A binder to this site on the helicase has to suit mixed chemistry: aromatic and leucine side chains lie beside positively charged arginines and exposed backbone, across helices and short loops. The binder here is a 121-residue nanobody.

Target sequence: MSRPFARNRASDARQLARLIRTGTKRTLKAARALREICEAYGVHLPELRVRQGRITLGACRVDDAVRLARLLGAPSPGPDVPDADAVRDLLVQAFSAATGGGTLDVSVREKASDVVELGALDARAARRLIGALRF

Starting nanobody: ELQLVESGGGLVQAGGSLTVSCAASGFTLSDYNMGWSRQAPGKERELVAGIVFLGTARYADTVKGRFTISRDNAKNTLYLQMNSLKPEDTAMYYCARFNGGLGAALTSSYWGQGTQVTVSG

Computed backbone of the complex, before any changes:
Amino acid sequence: MSRPFARNRASDARQLARLIRTGTKRTLKAARALREICEAYGVHLPELRVRQGRITLGACRVDDAVRLARLLGAPSPGPDVPDADAVRDLLVQAFSAATGGGTLDVSVREKASDVVELGALDARAARRLIGALRF
Amino acid sequence: ELQLVESGGGLVQAGGSLTVSCAASGFTLSDYNMGWSRQAPGKERELVAGIVFLGTARYADTVKGRFTISRDNAKNTLYLQMNSLKPEDTAMYYCARFNGGLGAALTSSYWGQGTQVTVSG
Repeated sequence: MSRPFARNRASDARQLARLIRTGTKRTLKAARALREICEAYGVHLPELRVRQGRITLGACRVDDAVRLARLLGAPSPGPDVPDADAVRDLLVQAFSAATGGGTLDVSVREKASDVVELGALDARAARRLIGALRF
Repeated sequence: ELQLVESGGGLVQAGGSLTVSCAASGFTLSDYNMGWSRQAPGKERELVAGIVFLGTARYADTVKGRFTISRDNAKNTLYLQMNSLKPEDTAMYYCARFNGGLGAALTSSYWGQGTQVTVSG
């Protein structure tokens, strides 16, 4: 009993294309929802975009990162202007608490103390973040 | 020393209006995400309205258009104006300071003692 190799590969390719198309639609929907929520709360993520099946949050100003952390339940950082390292730690902790242990790879540019890099999310992490921010 | 003290509850006829208040002490109310929850006898607590530290308000679908959350920062007081009240709105109403976003408010908040609202008819 033999199987046609060409037919099996064509069927596998169609199935793979369908799965990729479905994953792309879900990621785009999550990115739109996250963008809308951030705009509604006045959190500016100007570099948010979908890249290669992930949602790249990009860089934002320290003030916007603080707003996001506070929307996720972080305490106010106090009267002093927080540096980017403190804001990174605040946001990582708030994100983890609000998403049930999720990780966000936040980094700080050594020569741009008013900016933080928020990294990227897969669609599941984005949906958890959206759930933590929605009423 | 953190306190939330609700007041203004009472008995009101269906279709009526009532405003409940929450006096906050030990912290600045506008620095936090705040809100109202309610719990009817034999039911789980549910979120009714929230106001984020920036002032944006959100409402549960069951009260949208009838209830208004607001705050008076000078008095450090949160309000819930309830119009077109229904018997289903009967519950203990709790003021809350949220530790998390509005989506996690029920599981991670500081609550007051509550004020009873009873809607007859």

Residues are numbered sequentially along each chain, not by an antibody scheme. All structures and shifts in binding are computed, and none has been checked by experiment.

In the starting model, binder V52 and F53 in CDR2 cover target Y41, R67, R70 and L71, while binder L47, R58 and L102 gather around target F135. Each trial makes one replacement in the reference, the best design so far, and is compared with it.

## Trial 1: G100D

G100D in CDR3 gives a predicted loss. The glycine only grazes target L72 and G73, and with aspartate the complex cannot be modelled reliably. The loop may need glycine's small size or flexibility here.

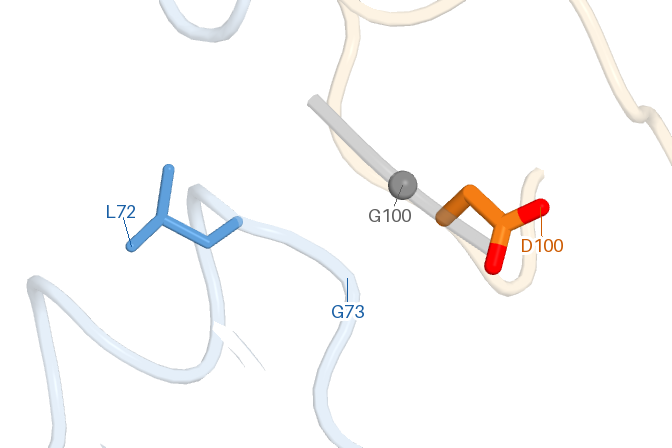
G100D beside target L72 and G73, with the old side chain gray, the new one orange and target residues blue. Here and below, any dashes link polar atoms that lie close in one sampled model; only those that persist from model to model count as bonds in the text.

## Trial 2: N99E

N99E in CDR3 is favored by the calculation and enters the reference. Asparagine and glutamate both make only glancing contact with target G73, so the contacts do not explain the gain.

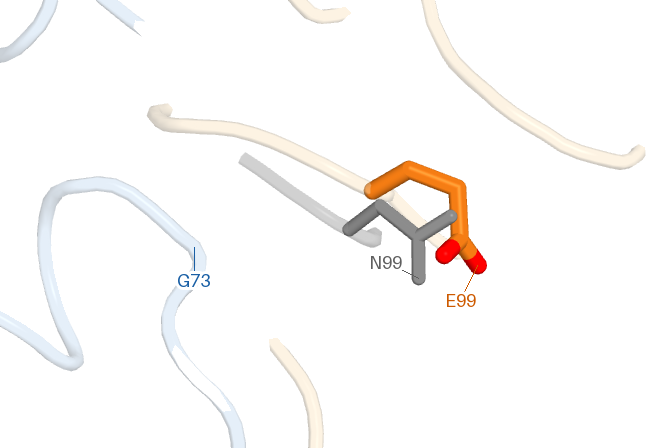
N99E with target G73.

## Trial 3: A105L

With A105L in CDR3, the nanobody is predicted to bind more weakly. Neither residue holds a lasting contact with the target, but hydrogen bonds shift elsewhere. Binder N33, G101 and L102 lose theirs to the backbone of target R70, L72 and A132, respectively, while binder T56 gains one to the backbone of target A40. The larger side chain may disturb how the loop sits.

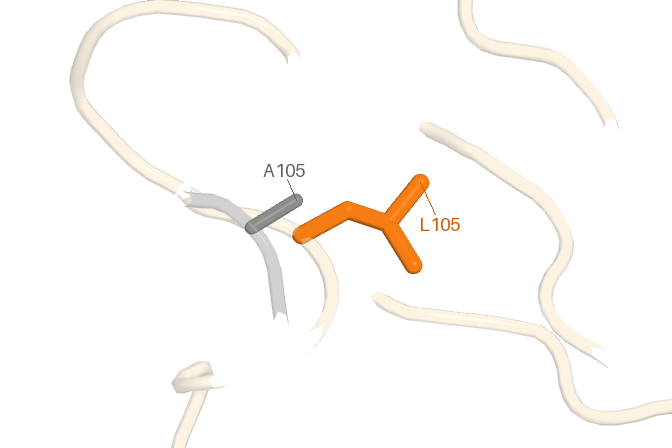
A105L, with the old binder laid onto the new pose and no target residue close enough to draw.

## Trial 4: V52L

V52L in CDR2 brings a large predicted loss. Valine nestles against target Y41 and L71, whereas the leucine variant has no dependable placement on the target. Since both are hydrophobic, the likely problem is shape, with too little room for the longer side chain.

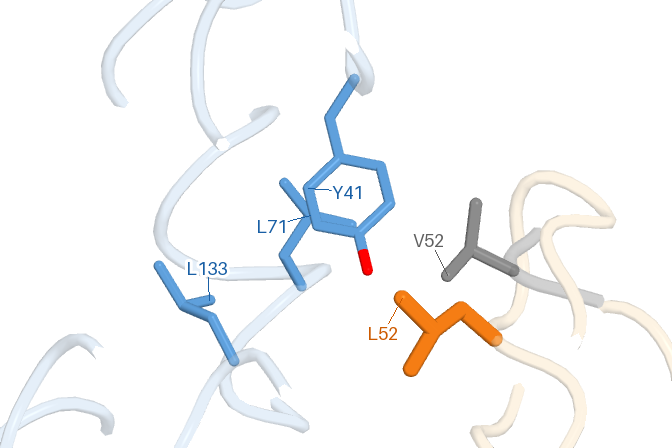
V52L among target Y41, L71 and L133.

## Trial 5: L54D

The CDR2 variant L54D is predicted to bind more tightly and becomes the reference. Leucine rests against target R67, and aspartate turns that contact into a salt bridge, although binder V52 and T56 lose their packing with target Y41. Pairing opposite charges may help, as may simply having a shorter side chain beside the arginine.

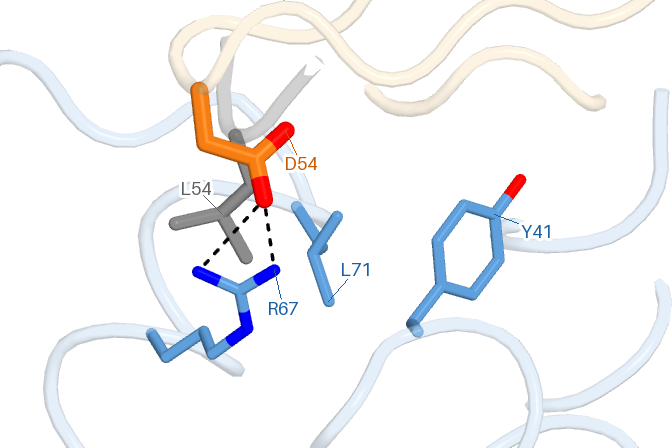
L54D with target Y41, R67 and L71.

## Trial 6: T56I

T56I in CDR2 yields a predicted gain and is carried forward. Threonine scarcely reaches target R67, while isoleucine lies against target Y41, and binder V52 regains its own contact with that tyrosine. A nonpolar side chain plausibly covers the aromatic ring better than one bearing a hydroxyl.

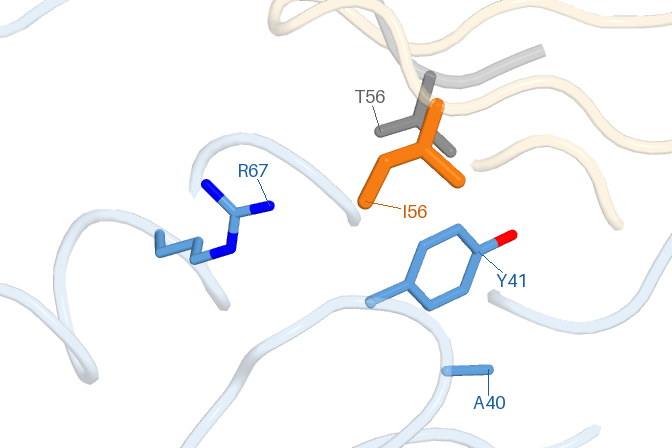
T56I with target A40, Y41 and R67.

## Trial 7: F98I

The calculation favors F98I in CDR3, so it joins the reference. Neither side chain consistently touches the target. Binder F53 loses its packing with target R67, and binder G103 its backbone hydrogen bond with target R134. These changes leave the gain unexplained.

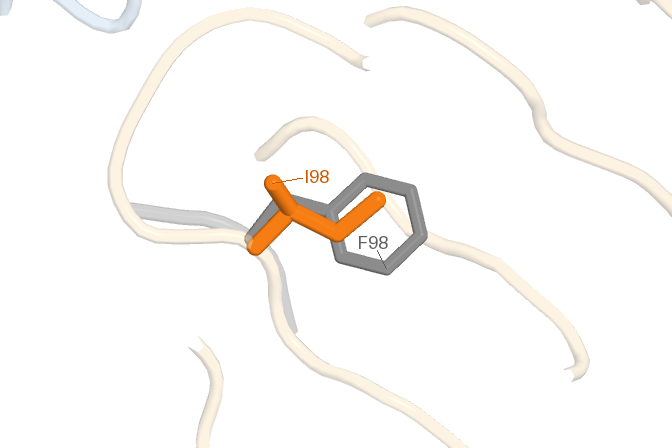
F98I, with no target residue near enough to show.

## Trial 8: G101V

G101V in CDR3 is strongly disfavored by the calculation. Glycine forms a main-chain hydrogen bond with the backbone of target L72, and the valine variant gives no trustworthy model of the complex. Such a close approach between backbones probably leaves no space for a branched side chain.

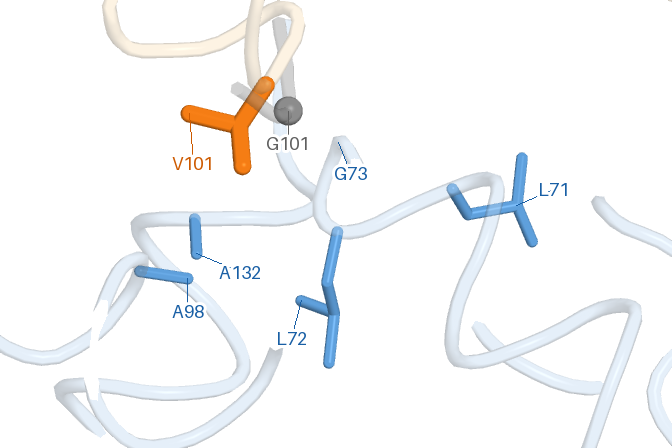
G101V among target L71, L72, G73, A98 and A132.

## Trial 9: F53R

F53R in CDR2 is predicted to bind far worse. The phenylalanine ring lies against target R70 and L71; with arginine, the binder's position is uncertain. Giving up the ring and bringing a positive charge near the target's arginines could both contribute.

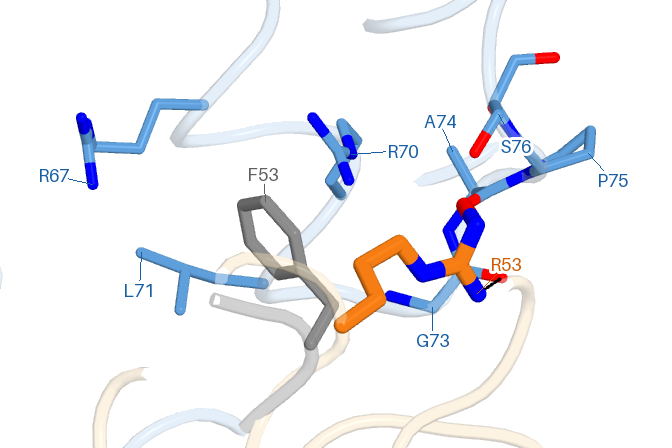
F53R near target R67, R70, L71 and A74.

## Trial 10: F53N

A large predicted loss follows from F53N. Asparagine still touches target R70 and adds hydrogen bonds to it and to the backbone of target A74, but it gives up the contact with target L71. Elsewhere, binder R58 and G103 gain hydrogen bonds to target Y41 and R134, respectively, while binder G101 loses its bond to target L72. The new polar contacts apparently cannot make up for the ring's nonpolar surface.

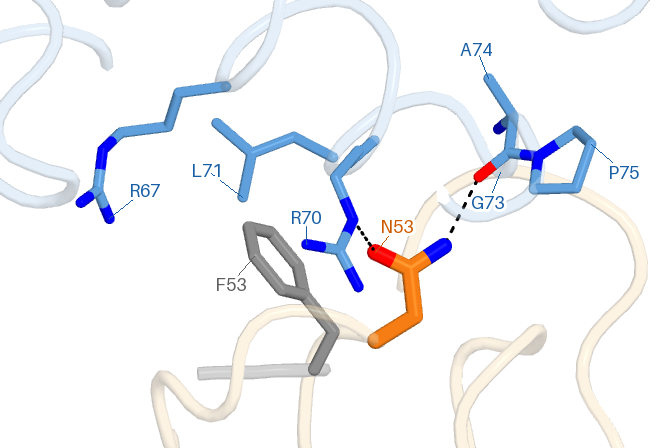
F53N near target R67, R70, L71 and A74.

## Trial 11: G50W

The calculation disfavors G50W in CDR2. Glycine just brushes target F135, whereas tryptophan presses against target F135 and Y41 and hydrogen-bonds to the tyrosine. Binder N33, A60 and L102 also gain contacts, but binder G103 loses its backbone hydrogen bond with target A132. The added bulk may nudge CDR3 out of place, at a cost the extra contacts do not repay.

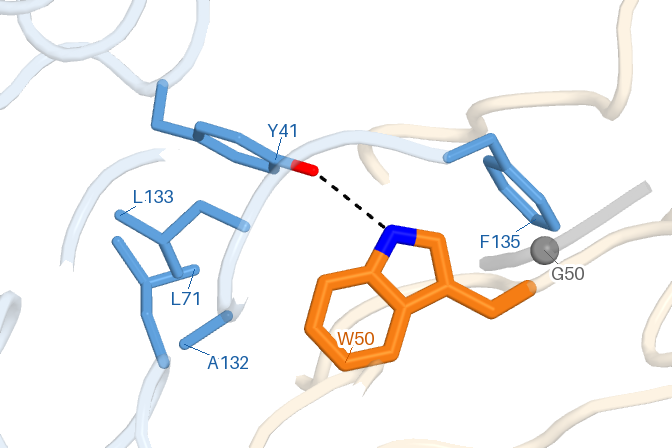
G50W with target Y41, L71, A132, L133 and F135.

## Trial 12: G100Y

With G100Y in CDR3, the design is predicted to bind worse. Glycine skims target L71, L72 and G73. Tyrosine instead meets target A97 and A98, and the backbone hydrogen bond between binder G101 and target L72 disappears. Since aspartate also fares worse here, the loop's shape seems to depend on glycine.

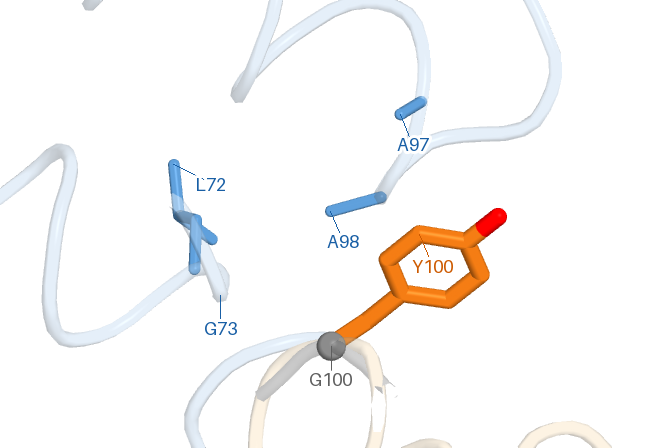
G100Y with target L72, G73, A97 and A98.

## Trial 13: L102W

L102W in CDR3 results in a predicted loss. Like leucine, tryptophan contacts target F135 and pairs its backbone with target A132. It also reaches target L133 and R134 and hydrogen-bonds to target Y41. Binder N33 gains a bond to the backbone of target R70, and binder G103 switches its backbone partner from target A132 to G131. As with G50W, a bulky ring may unsettle the backbone pairing.

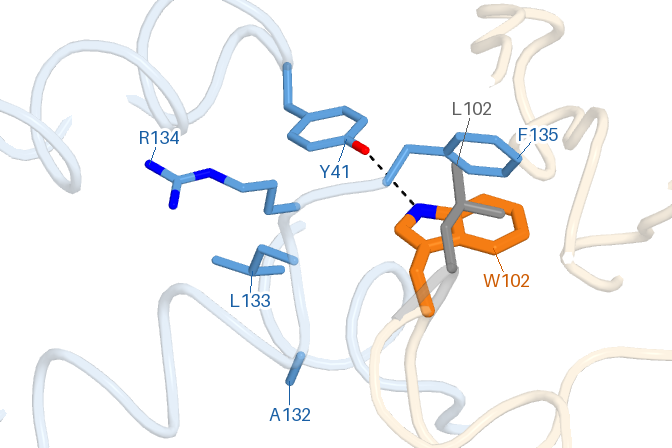
L102W with target Y41, A132, L133, R134 and F135.

## Trial 14: F53Q

F53Q in CDR2 is predicted to bind much more weakly. Glutamine stays against target R70 and hydrogen-bonds to its side chain and to the backbone of target R70 and A74, but no longer covers target L71. Binder D31 and G101 lose their bonds to target R70 and L72, respectively, while binder G103 gains one to target R134. Together with the arginine and asparagine variants, this suggests that the position needs a hydrophobic side chain.

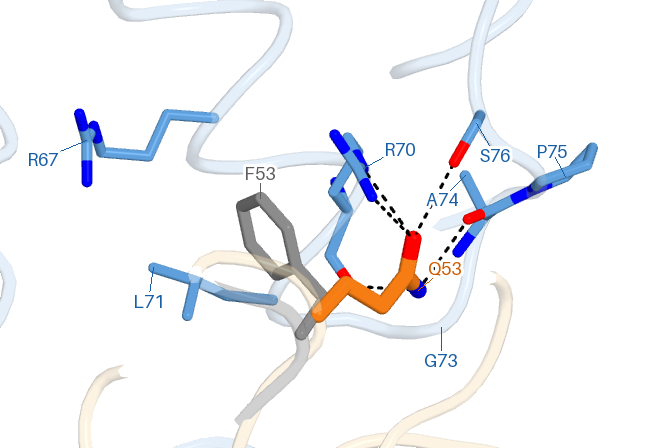
F53Q near target R67, R70, L71 and A74.

## Trial 15: D54V

D54V in CDR2 leaves predicted binding essentially unchanged, and the reference keeps aspartate. Valine exchanges the salt bridge with target R67 for packing against it, while binder F53 and R58 gain contacts with target R67 and R134, respectively. The charge therefore seems dispensable. The new packing may compensate, or the advantage over leucine may lie in the smaller size that aspartate and valine share.

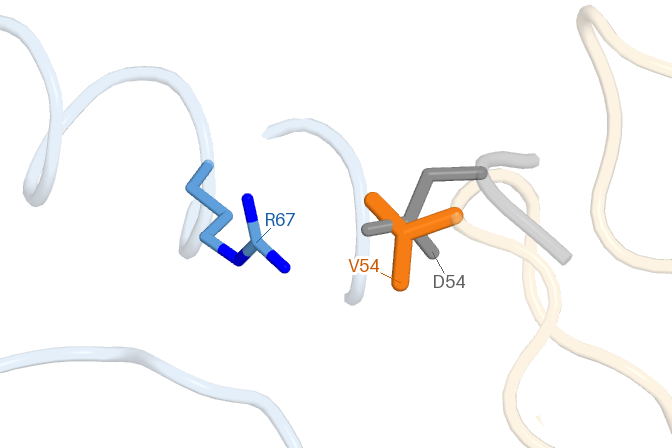
D54V beside target R67.

## Trial 16: T107N

T107N in CDR3 is about neutral in the calculation and is not kept. Neither threonine nor asparagine maintains contact with the target, which is consistent with the position tolerating a swap between small polar residues.

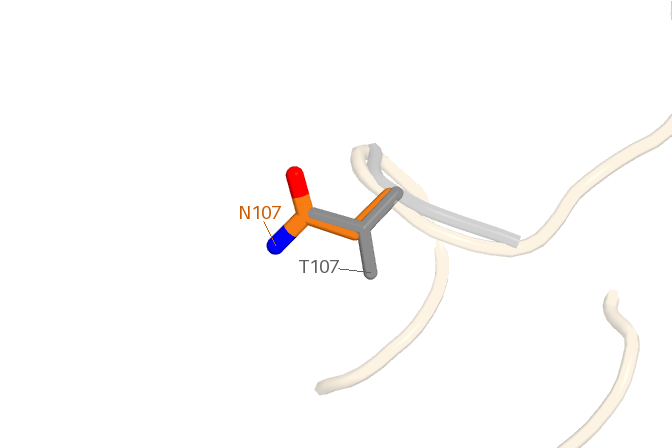
T107N, with no target residue within drawing range.

## The final design and what the target wants

The best design carries L54D, T56I, F98I and N99E, and is predicted to bind far better than the starting nanobody. Its interface is modelled with confidence.

Final sequence: ELQLVESGGGLVQAGGSLTVSCAASGFTLSDYNMGWSRQAPGKERELVAGIVFDGIARYADTVKGRFTISRDNAKNTLYLQMNSLKPEDTAMYYCARIEGGLGAALTSSYWGQGTQVTVSG

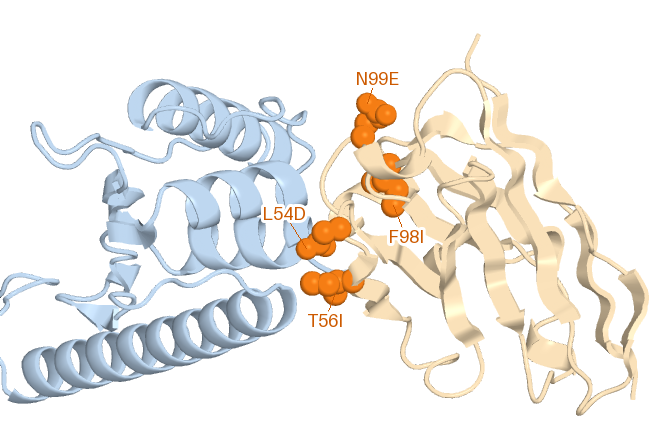
The whole final complex, with the target pale blue, the binder pale orange and side chains that differ from the start as orange spheres.

The predictions favor a closely fitted hydrophobic patch in CDR2: compact V52 against target Y41 and L71, the F53 ring against target R70 and L71, and I56 on target Y41. Beside target R67, binder position 54 does about equally well with aspartate or valine. Binder L47, R58 and L102 surround target F135, though of these only L102 was varied.

In CDR3, the predictions favor glycine at 100 and 101 and leucine at 102, in a loop whose backbone hydrogen-bonds to target L72 and A132. Binder I98 and E99 are also favored, for reasons the contacts do not reveal.

The calculation argues against polar or positively charged residues at binder position 53, and against added bulk at 50, 52, 100, 101, 102 and 105. Several such replacements add contacts and are still predicted to bind worse, so preserving the hydrophobic fit and backbone pairing appears to matter more than enlarging the interface.